# Editing a minibinder against a Sigma-70-like protein

The target was a Sigma-70-like protein from *Roseateles toxinivorans*, possibly a single domain of it, and the binder was a helical design of 94 residues.

Target sequence: MRDAGVFDDIASHQAIGADLHQRDLDLLTMEWQGLSTKEISQRTGMTAASVDSRFQRINSRLKCQIRKASAKRAAAQGLLKPG

Starting binder: SLSPEEEERRLERIQDLVMKAEDLISEGKKEEALAIRDEIKKIHPSAKELAFIRRNVEIVEKSGMSPENKQLFIDFADAAIRAYERRLAELRRQ

Co-folded model of the target and the binder:
């Protein structure tokens, strides 16, 4: 049976905030505020396609299926600052 | 010059590459990030594309990255800026 090394790897992946860049937190904040993809694109200078692609990556990191769920999870864990 | 559609595709590609390099640097995968740098140099970013890269430097500067990782990303972005400046100098000689 593999020892604490395997469990350490699993446990280290429980800290979802540690894997998020400031860019991801900014995107999640805008999503939490209810901004559309177009509005997020305009604020960030990212193309709409780049916004969508980045949220797919964020969703994967937070183990959520849609970006509204990702924003809700991040907010619930205190990762997003007010407005 | 490029059509609006080609400019948008280029901008999208550069944005994706820059964000991928951010991730690779933060994960300690320096060699993979350098490969992205080389790819961006081949593209020769436009002024609009450089504006995105410069904004991204500001985001990285404010991040929780280590000073070493911040410097690595700044050097990465500087290489893209130098490629642009070389292209601009070439055009002025014509």
């Amino acid at each position: 049976m593999r020892d604490a090394g395997v469990f350490d790897d699993i446990a280290s992946h429980q800290a979802i905030g540690a894997d998020l860049h400031q860019r991801d937190l900014d995107l999640l904040t805008m999503e939490w505020q209810g901004l559309s993809t177009k509005e997020i694109s305009q604020r960030t200078g990212m193309t709409a396609a780049s916004v969508d692609s980045r949220f797919q990556r964020i969703n994967s990191r937070l183990k959520c299926q849609i970006r509204k769920a990702s924003a809700k999870r991040a907010a619930a864990q205190g990762l997003l600052k007010p407005g | 010059s490029l059509s609006p559609e080609e400019e948008e595709r280029r901008l999208e590609r550069i944005q994706d590459l820059v964000m991928k390099a951010e991730d690779l640097i933060s994960e300690g995968k320096k060699e993979e990030a350098l490969a992205i740098r080389d790819e961006i140099k081949k593209i020769h970013p436009s002024a609009k594309e450089l504006a995105f890269i410069r904004r991204n430097v500001e985001i990285v500067e404010k991040s929780g990255m280590s000073p070493e990782n911040k410097q690595l990303f700044i050097d990465f972005a500087d290489a893209a800026i130098r490629a642009y400046e070389r292209r601009l100098a070439e055009l002025r000689r014509q």

The target's site combined a basic helical face (Arg54, Arg57, Arg61), an uncharged stretch from the Gly45–Thr47 loop to Ser50, and a patch formed by His21, Gln22, Arg23 and Asp26. The binder met it with helices 1 and 3.

All structures and binding outcomes here were predicted by a model, not measured. Each candidate was made from, and compared with, the reference, meaning the best design up to that point.

## Q15L/M19D/E27Q

Q15L/M19D/E27Q was a far poorer predicted binder than the start and could not be placed with confidence. The binder's Gln15 had hydrogen-bonded to the target's Ser50 and the backbone of Gly45 and Thr47, which leucine's side chain cannot do. Aspartate put a charge where Met19 had rested against the target's Arg23, Met46 and Arg54. Either loss could have mattered, whereas the binder's Glu27 had only grazed the site.

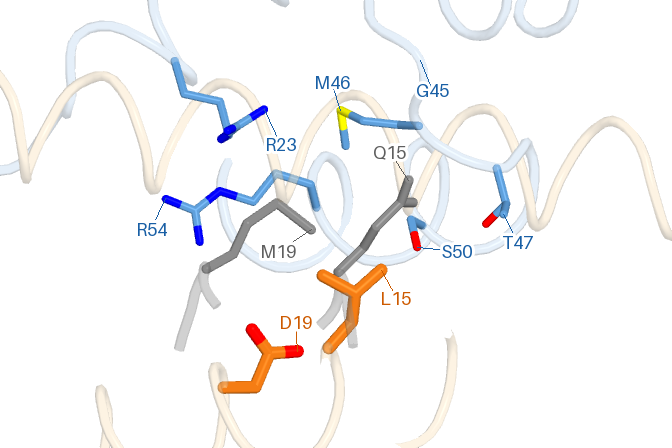
Q15L/M19D near the target's Met46, Ser50 and Arg54, with old side chains gray, new ones orange and target residues blue. Dashes in these pictures mark polar contacts in a single prediction; the description keeps to bonds found in a majority of the models.

## F52V/R55M

With F52V/R55M, computed binding went down sharply, and no reliable pose emerged. On helix 3, Phe52 had covered the target's Arg23 and Met46, while Arg55 had hydrogen-bonded to the target's backbone at Arg43 and Thr44. Valine lacks the ring's reach and methionine lacks arginine's donors, so both edits were plausible causes.

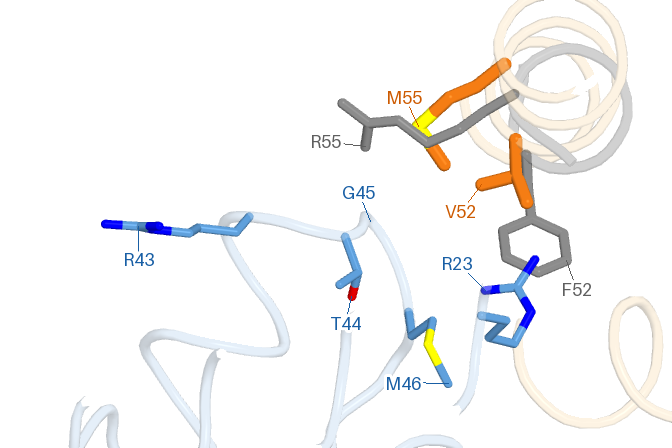
F52V/R55M beside the target's Arg23, Arg43, Thr44 and Met46.

## E22A/I59V

Predicted affinity decreased greatly for E22A/I59V, leaving its placement uncertain. Alanine removed the salt bridge from the binder's Glu22 to the target's Arg23, and valine shortened Ile59, which had leaned on the target's Gln22 and Arg23. Losing the charge was the larger chemical change, but the effects were not separated.

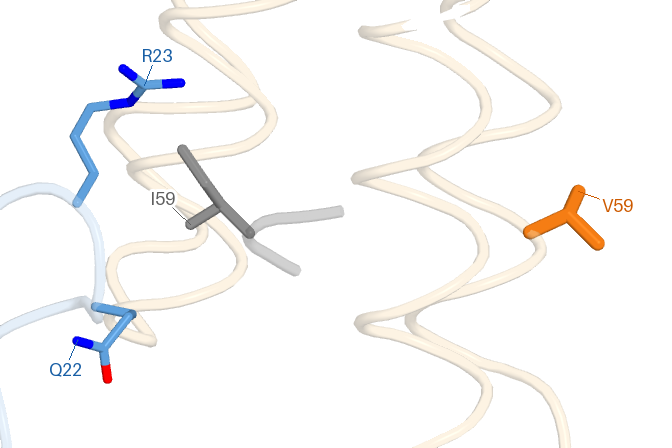
I59V next to the target's Gln22 and Arg23.

## N56S/A79S

The modelled interface improved with N56S/A79S, which became the reference. On helix 3, Ser56 kept the hydrogen bond that asparagine had made to the target's Arg23. Position 79, on helix 4, had no steady target contact before or after. The contacts did not explain the gain.

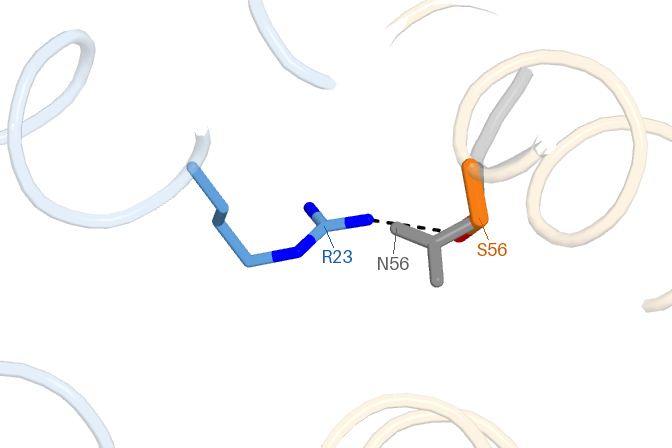
N56S with the target's Arg23.

## E22S/I59D

E22S/I59D made the modelled interface deteriorate severely, with no dependable pose. The binder again lost Glu22's salt bridge to the target's Arg23, which neutral serine cannot replace. Aspartate also introduced a charge where Ile59 had touched the target's Gln22 and Arg23, so the cause remained ambiguous.

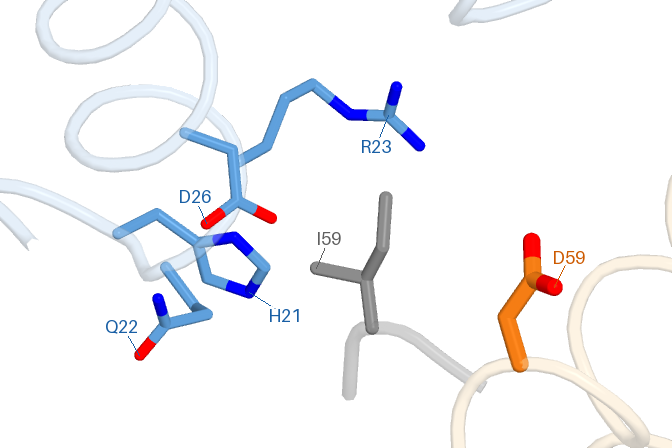
I59D among the target's Gln22, Arg23 and Asp26.

## D23N

D23N alone produced a much poorer predicted binder that could not be reliably positioned. The binder's Asp23, on helix 1, had formed salt bridges with the target's Arg54 and Arg57. Asparagine is nearly the same size but neutral, which suggested that this arginine cluster needed a negative charge.

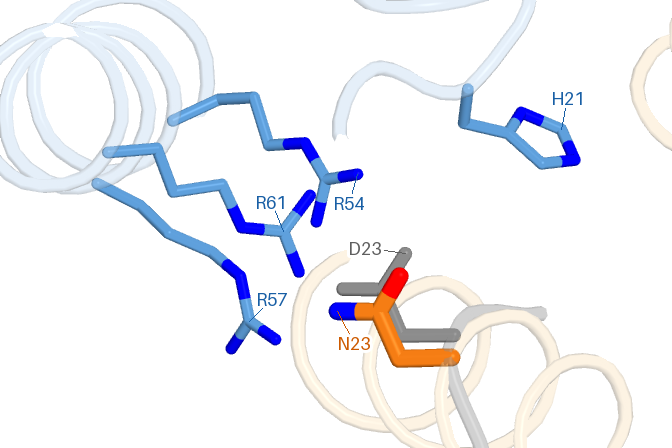
D23N facing the target's Arg54, Arg57 and Arg61.

## D16E

Predicted affinity increased with D16E, and the edit was carried forward. On helix 1, Asp16 had only brushed the target's Ser50, and the longer Glu16 made no steady contact in this prediction. The binder's Asp23 also stopped packing against the target's Arg57, though their salt bridge remained. Neither change accounted for the gain.

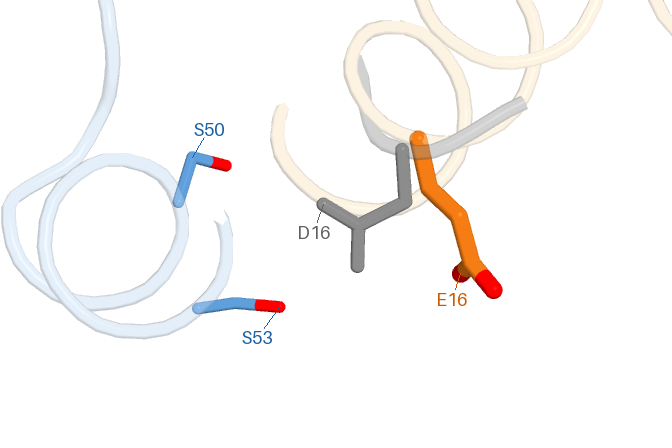
D16E near the target's Ser50 and Ser53.

## D23S

Computed binding went down steeply with D23S, and no trustworthy pose was found. Serine could not supply the salt bridges from the binder's Asp23 to the target's Arg54 and Arg57. As with asparagine, polarity without charge appeared insufficient.

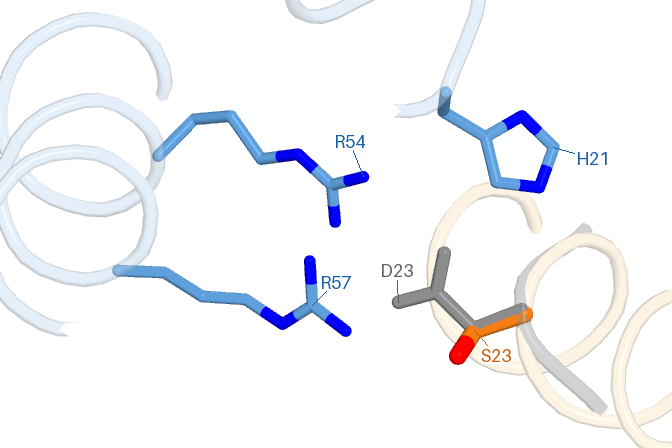
D23S opposite the target's Arg54 and Arg57.

## M19Q

M19Q caused a large decrease in predicted affinity and left the pose unresolved. The binder's Met19 had nestled against the target's Met46, Arg23 and Arg54. Glutamine has a similar length but a polar tip, so nonpolar character probably mattered. Even arginines offer hydrocarbon stems for such packing.

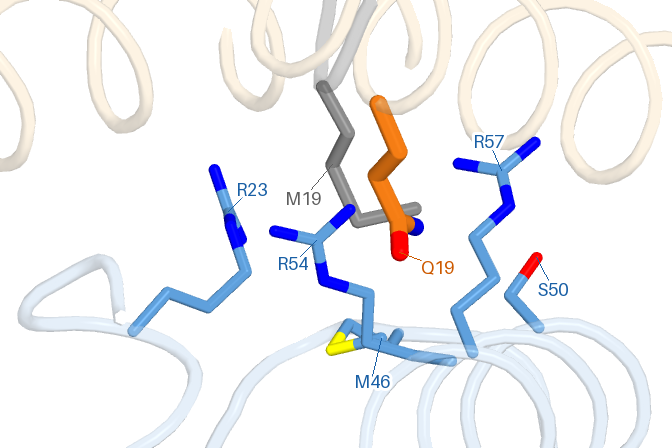
M19Q amid the target's Arg23, Met46 and Arg54.

## Q15M

The Q15M candidate was a far poorer predicted binder, with no convincing placement. Methionine could in principle mimic the packing of the binder's Gln15, but not its hydrogen bonds to the target's Gly45, Thr47 and Ser50. In contrast to position 19, this position seemed to need the amide.

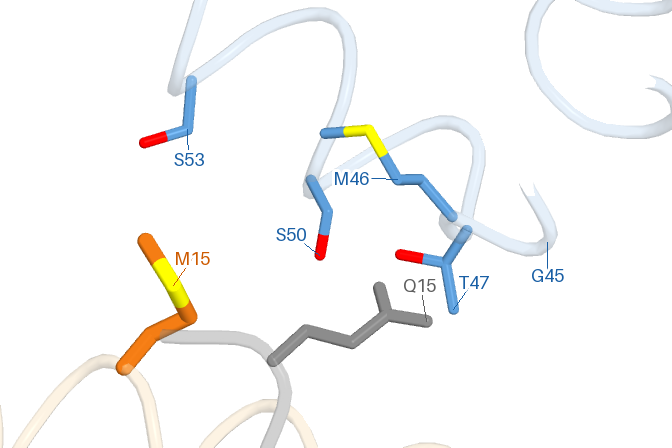
Q15M beside the target's Gly45, Met46, Thr47 and Ser50.

## E12N

E12N left computed binding essentially unchanged, so the reference stayed. On helix 1, Asn12 lay against the target's Thr47 as glutamate had, and added a hydrogen bond to it. An extra bond may bring little when it merely replaces one to water.

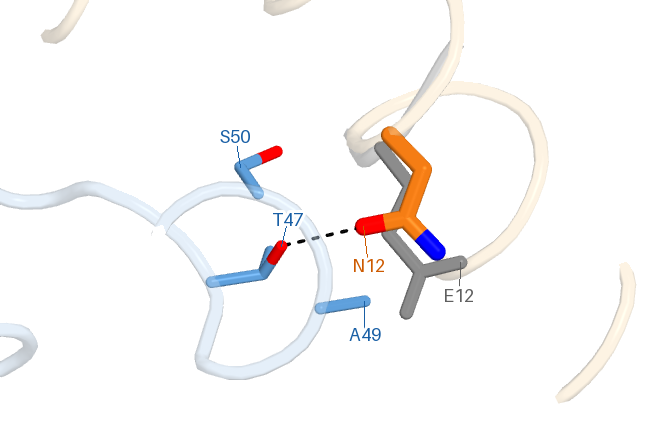
E12N near the target's Thr47 and Ala49.

## E12R/K62E

With E12R/K62E, the modelled interface deteriorated. The binder's residue 12 shifted its contact from the target's Thr47 to Ala49. On helix 3, Lys62 had packed against the target's Gln22 and formed a salt bridge with Asp26, whereas glutamate only skimmed Gln22. Either charge reversal could have been responsible.

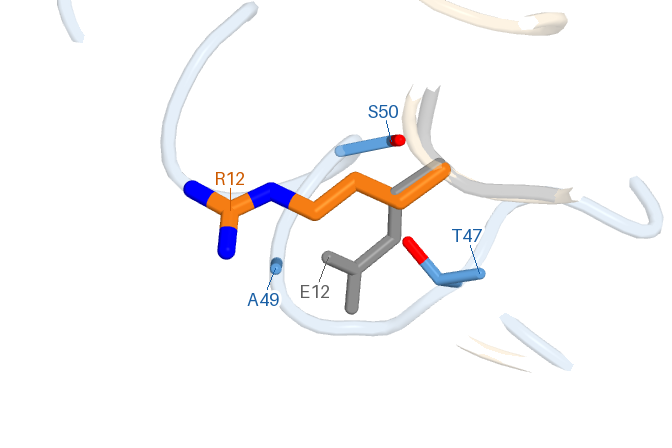
E12R alongside the target's Thr47, Ala49 and Ser50.

## R10L/L11G/F52R

Predicted affinity decreased sharply for R10L/L11G/F52R, and its pose was uncertain. The binder's Arg10 had made no steady contact, but Leu11 had touched the target's Thr47, and glycine both removes that side chain and tends to loosen helices. Replacing Phe52 with arginine may also have repelled the target's Arg23.

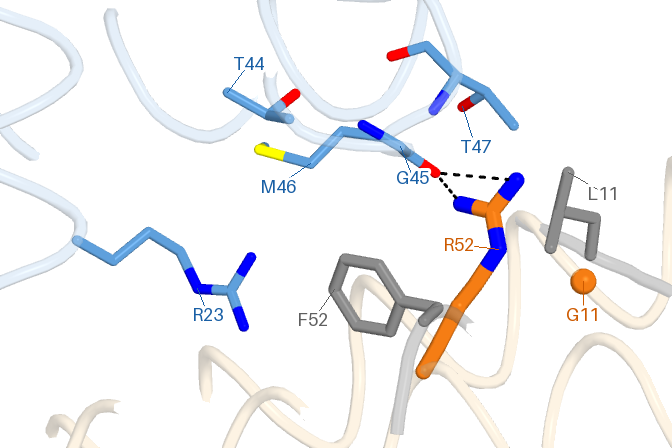
L11G/F52R with the target's Arg23, Met46 and Thr47.

## E8M/D23E

E8M/D23E sent computed binding far down, without a credible pose. Glutamate kept the charge of the binder's Asp23, but its extra carbon may have misaligned the salt bridges to the target's Arg54 and Arg57. That remained tentative, because the binder's Glu8, which had contacted the target's Thr47, changed too.

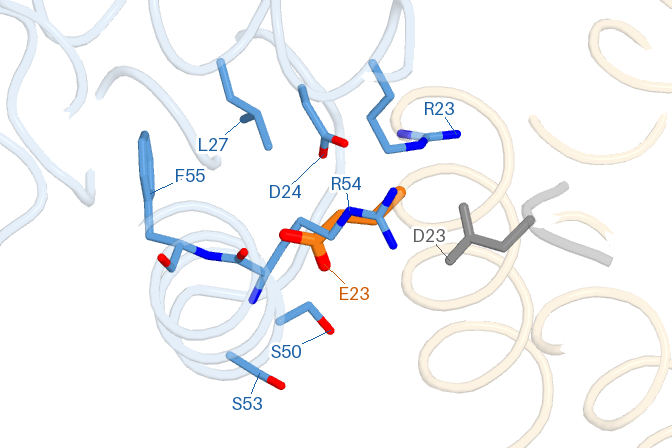
D23E near the target's Arg23, Ser53 and Arg54.

## E8L/S26W

The modelled interface deteriorated greatly with E8L/S26W, and the binder could not be confidently located. On helix 1, Ser26 had hydrogen-bonded to the target's His21, where bulky tryptophan may not have fitted. Alternatively, replacing Glu8 beside the target's Thr47 may have hurt both this candidate and the previous one.

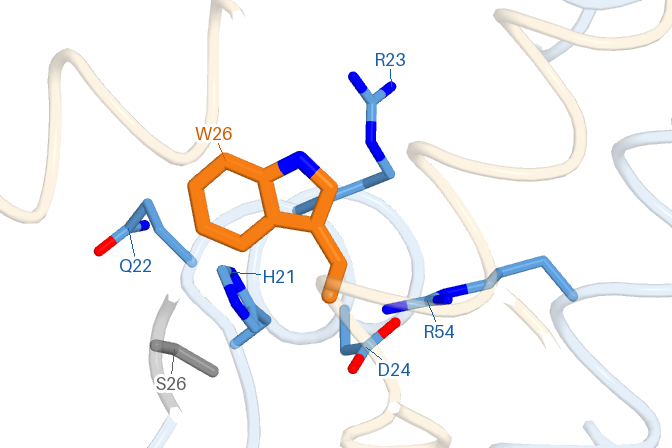
S26W beside the target's His21, Gln22 and Arg23.

## I59N/M65F

I59N/M65F was a better predicted binder and became the reference. In a binder loop, Phe65 settled against the target's His21, which methionine had scarcely reached. Asn59 still touched the target's Arg23 but no longer Gln22.

Elsewhere, the binder's Ser63 gained a hydrogen bond to the target's Gln22 backbone and Asp23 gained a salt bridge to the target's Arg61, while Lys62 lost its bridge to the target's Asp26. Ring packing on histidine plausibly helped, although neither edit was tested alone.

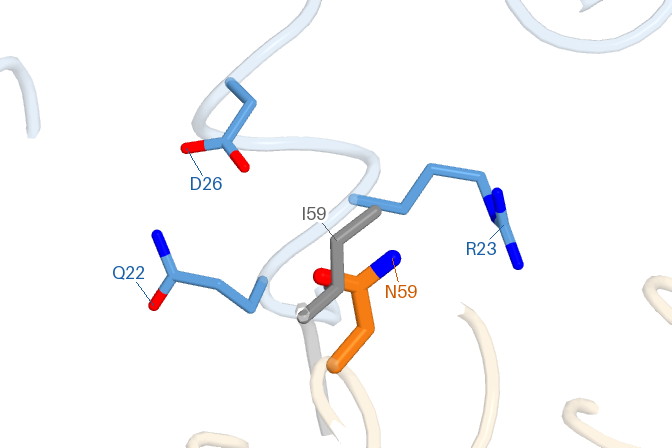
I59N next to the target's Gln22, Arg23 and Asp26.

## Q15D/E27Y

For Q15D/E27Y, predicted affinity decreased heavily, and no clear pose remained. Aspartate is shorter than the binder's Gln15 and lacks its amide donor, probably disrupting the bonds to the target's Gly45, Thr47 and Ser50. The binder's Glu27 had hardly touched the target's Arg61, though tyrosine there could have contributed.

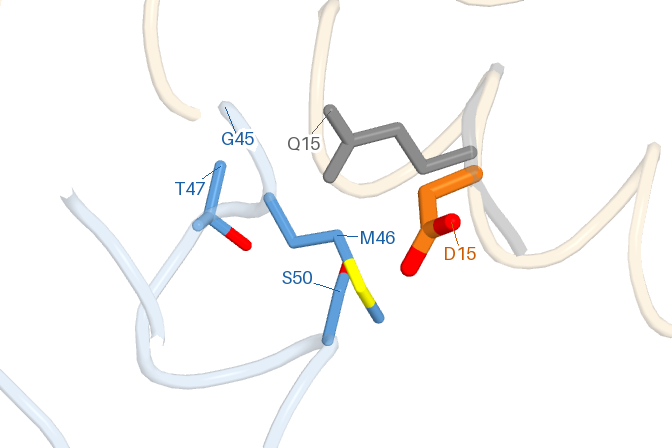
Q15D against the target's Gly45, Thr47 and Ser50.

## E12Y/E61L/A80L

Computed binding went up with E12Y/E61L/A80L, and all three edits were kept. The binder's Glu12 had contacted the target's Thr47 and Ala49, whereas Tyr12 lay across Ala49 and Ser50, small residues that may suit a flat ring. Binder positions 61 and 80 had no steady target contact before or after, but helix-favoring leucines could have helped indirectly.

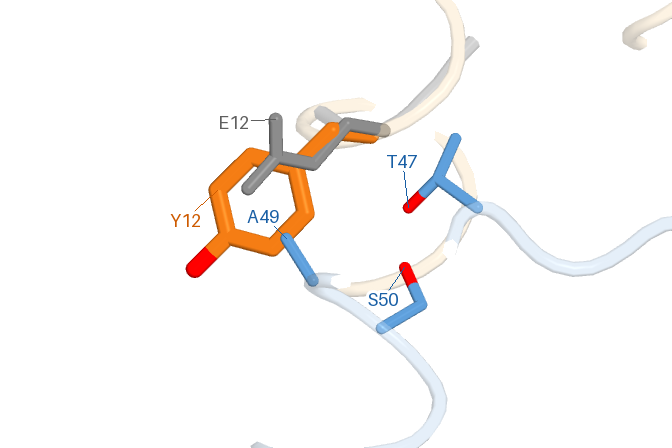
E12Y with the target's Thr47, Ala49 and Ser50.

## Y12S/F52Q/S63R

Y12S/F52Q/S63R gave a much poorer predicted binder with no reliable placement. It removed two binder rings, Tyr12 from the target's Ala49 and Ser50, and Phe52 from the target's Arg23 and Met46. Arginine may also have crowded the spot where the binder's Ser63 had met the target's His21 and Gln22 backbone.

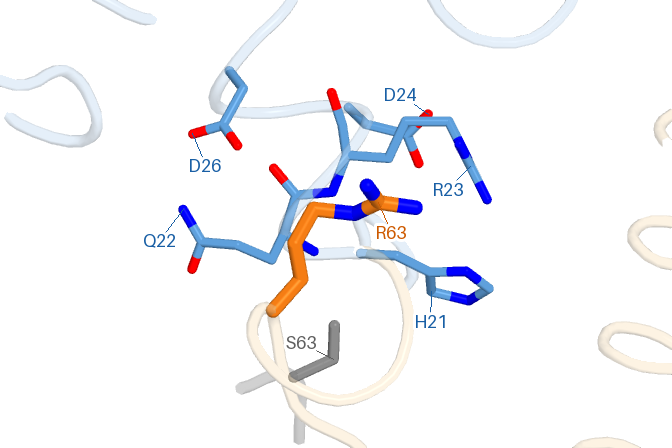
S63R near the target's His21, Gln22 and Asp26.

## The resulting design

The best design carried E12Y/D16E/N56S/I59N/E61L/M65F/A79S/A80L. It was a far better predicted binder than the start and had a confidently modelled interface, in which Glu16 now hydrogen-bonded to the target's Ser50 and Ser53.

Final binder: SLSPEEEERRLYRIQELVMKAEDLISEGKKEEALAIRDEIKKIHPSAKELAFIRRSVENVLKSGFSPENKQLFIDFADSLIRAYERRLAELRRQ

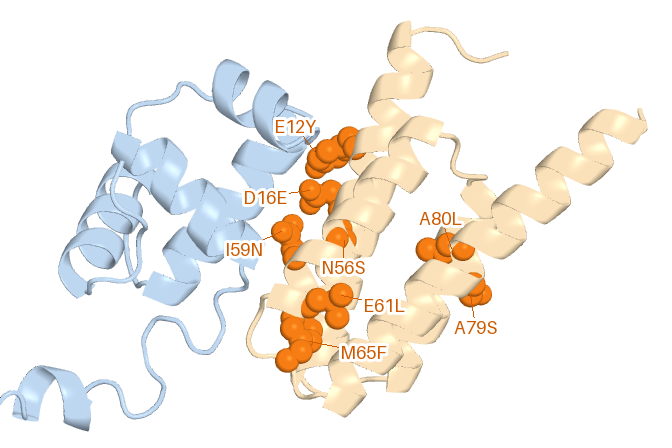
The whole final complex, with the target pale blue, the binder pale orange and side chains that differ from the start as orange spheres.

## What this target wants from a binder

The predictions most clearly favored three residues on binder helix 1: Gln15, an amide for the target's loop backbone and Ser50; Met19, a nonpolar chain against the target's Met46 and neighboring arginines; and Asp23, an acid for the target's Arg54 and Arg57. Single edits at each sharply lowered predicted affinity.

Evidence from combined edits was less direct. Around the target's Arg23, it favored an acid at binder position 22, an aromatic ring at 52 and small polar residues at 56 and 59. Near the target's His21, it favored the binder's Phe65 with serines at 26 and 63. Binder position 12 was more tolerant, accepting glutamate, asparagine or tyrosine.

The predictions argued against neutralizing the binder's Asp23, making Met19 polar or removing Gln15's amide. More tentatively, they disfavored losing its Glu22 or Phe52, making Glu8 hydrophobic, or placing bulky side chains at 26 and 63.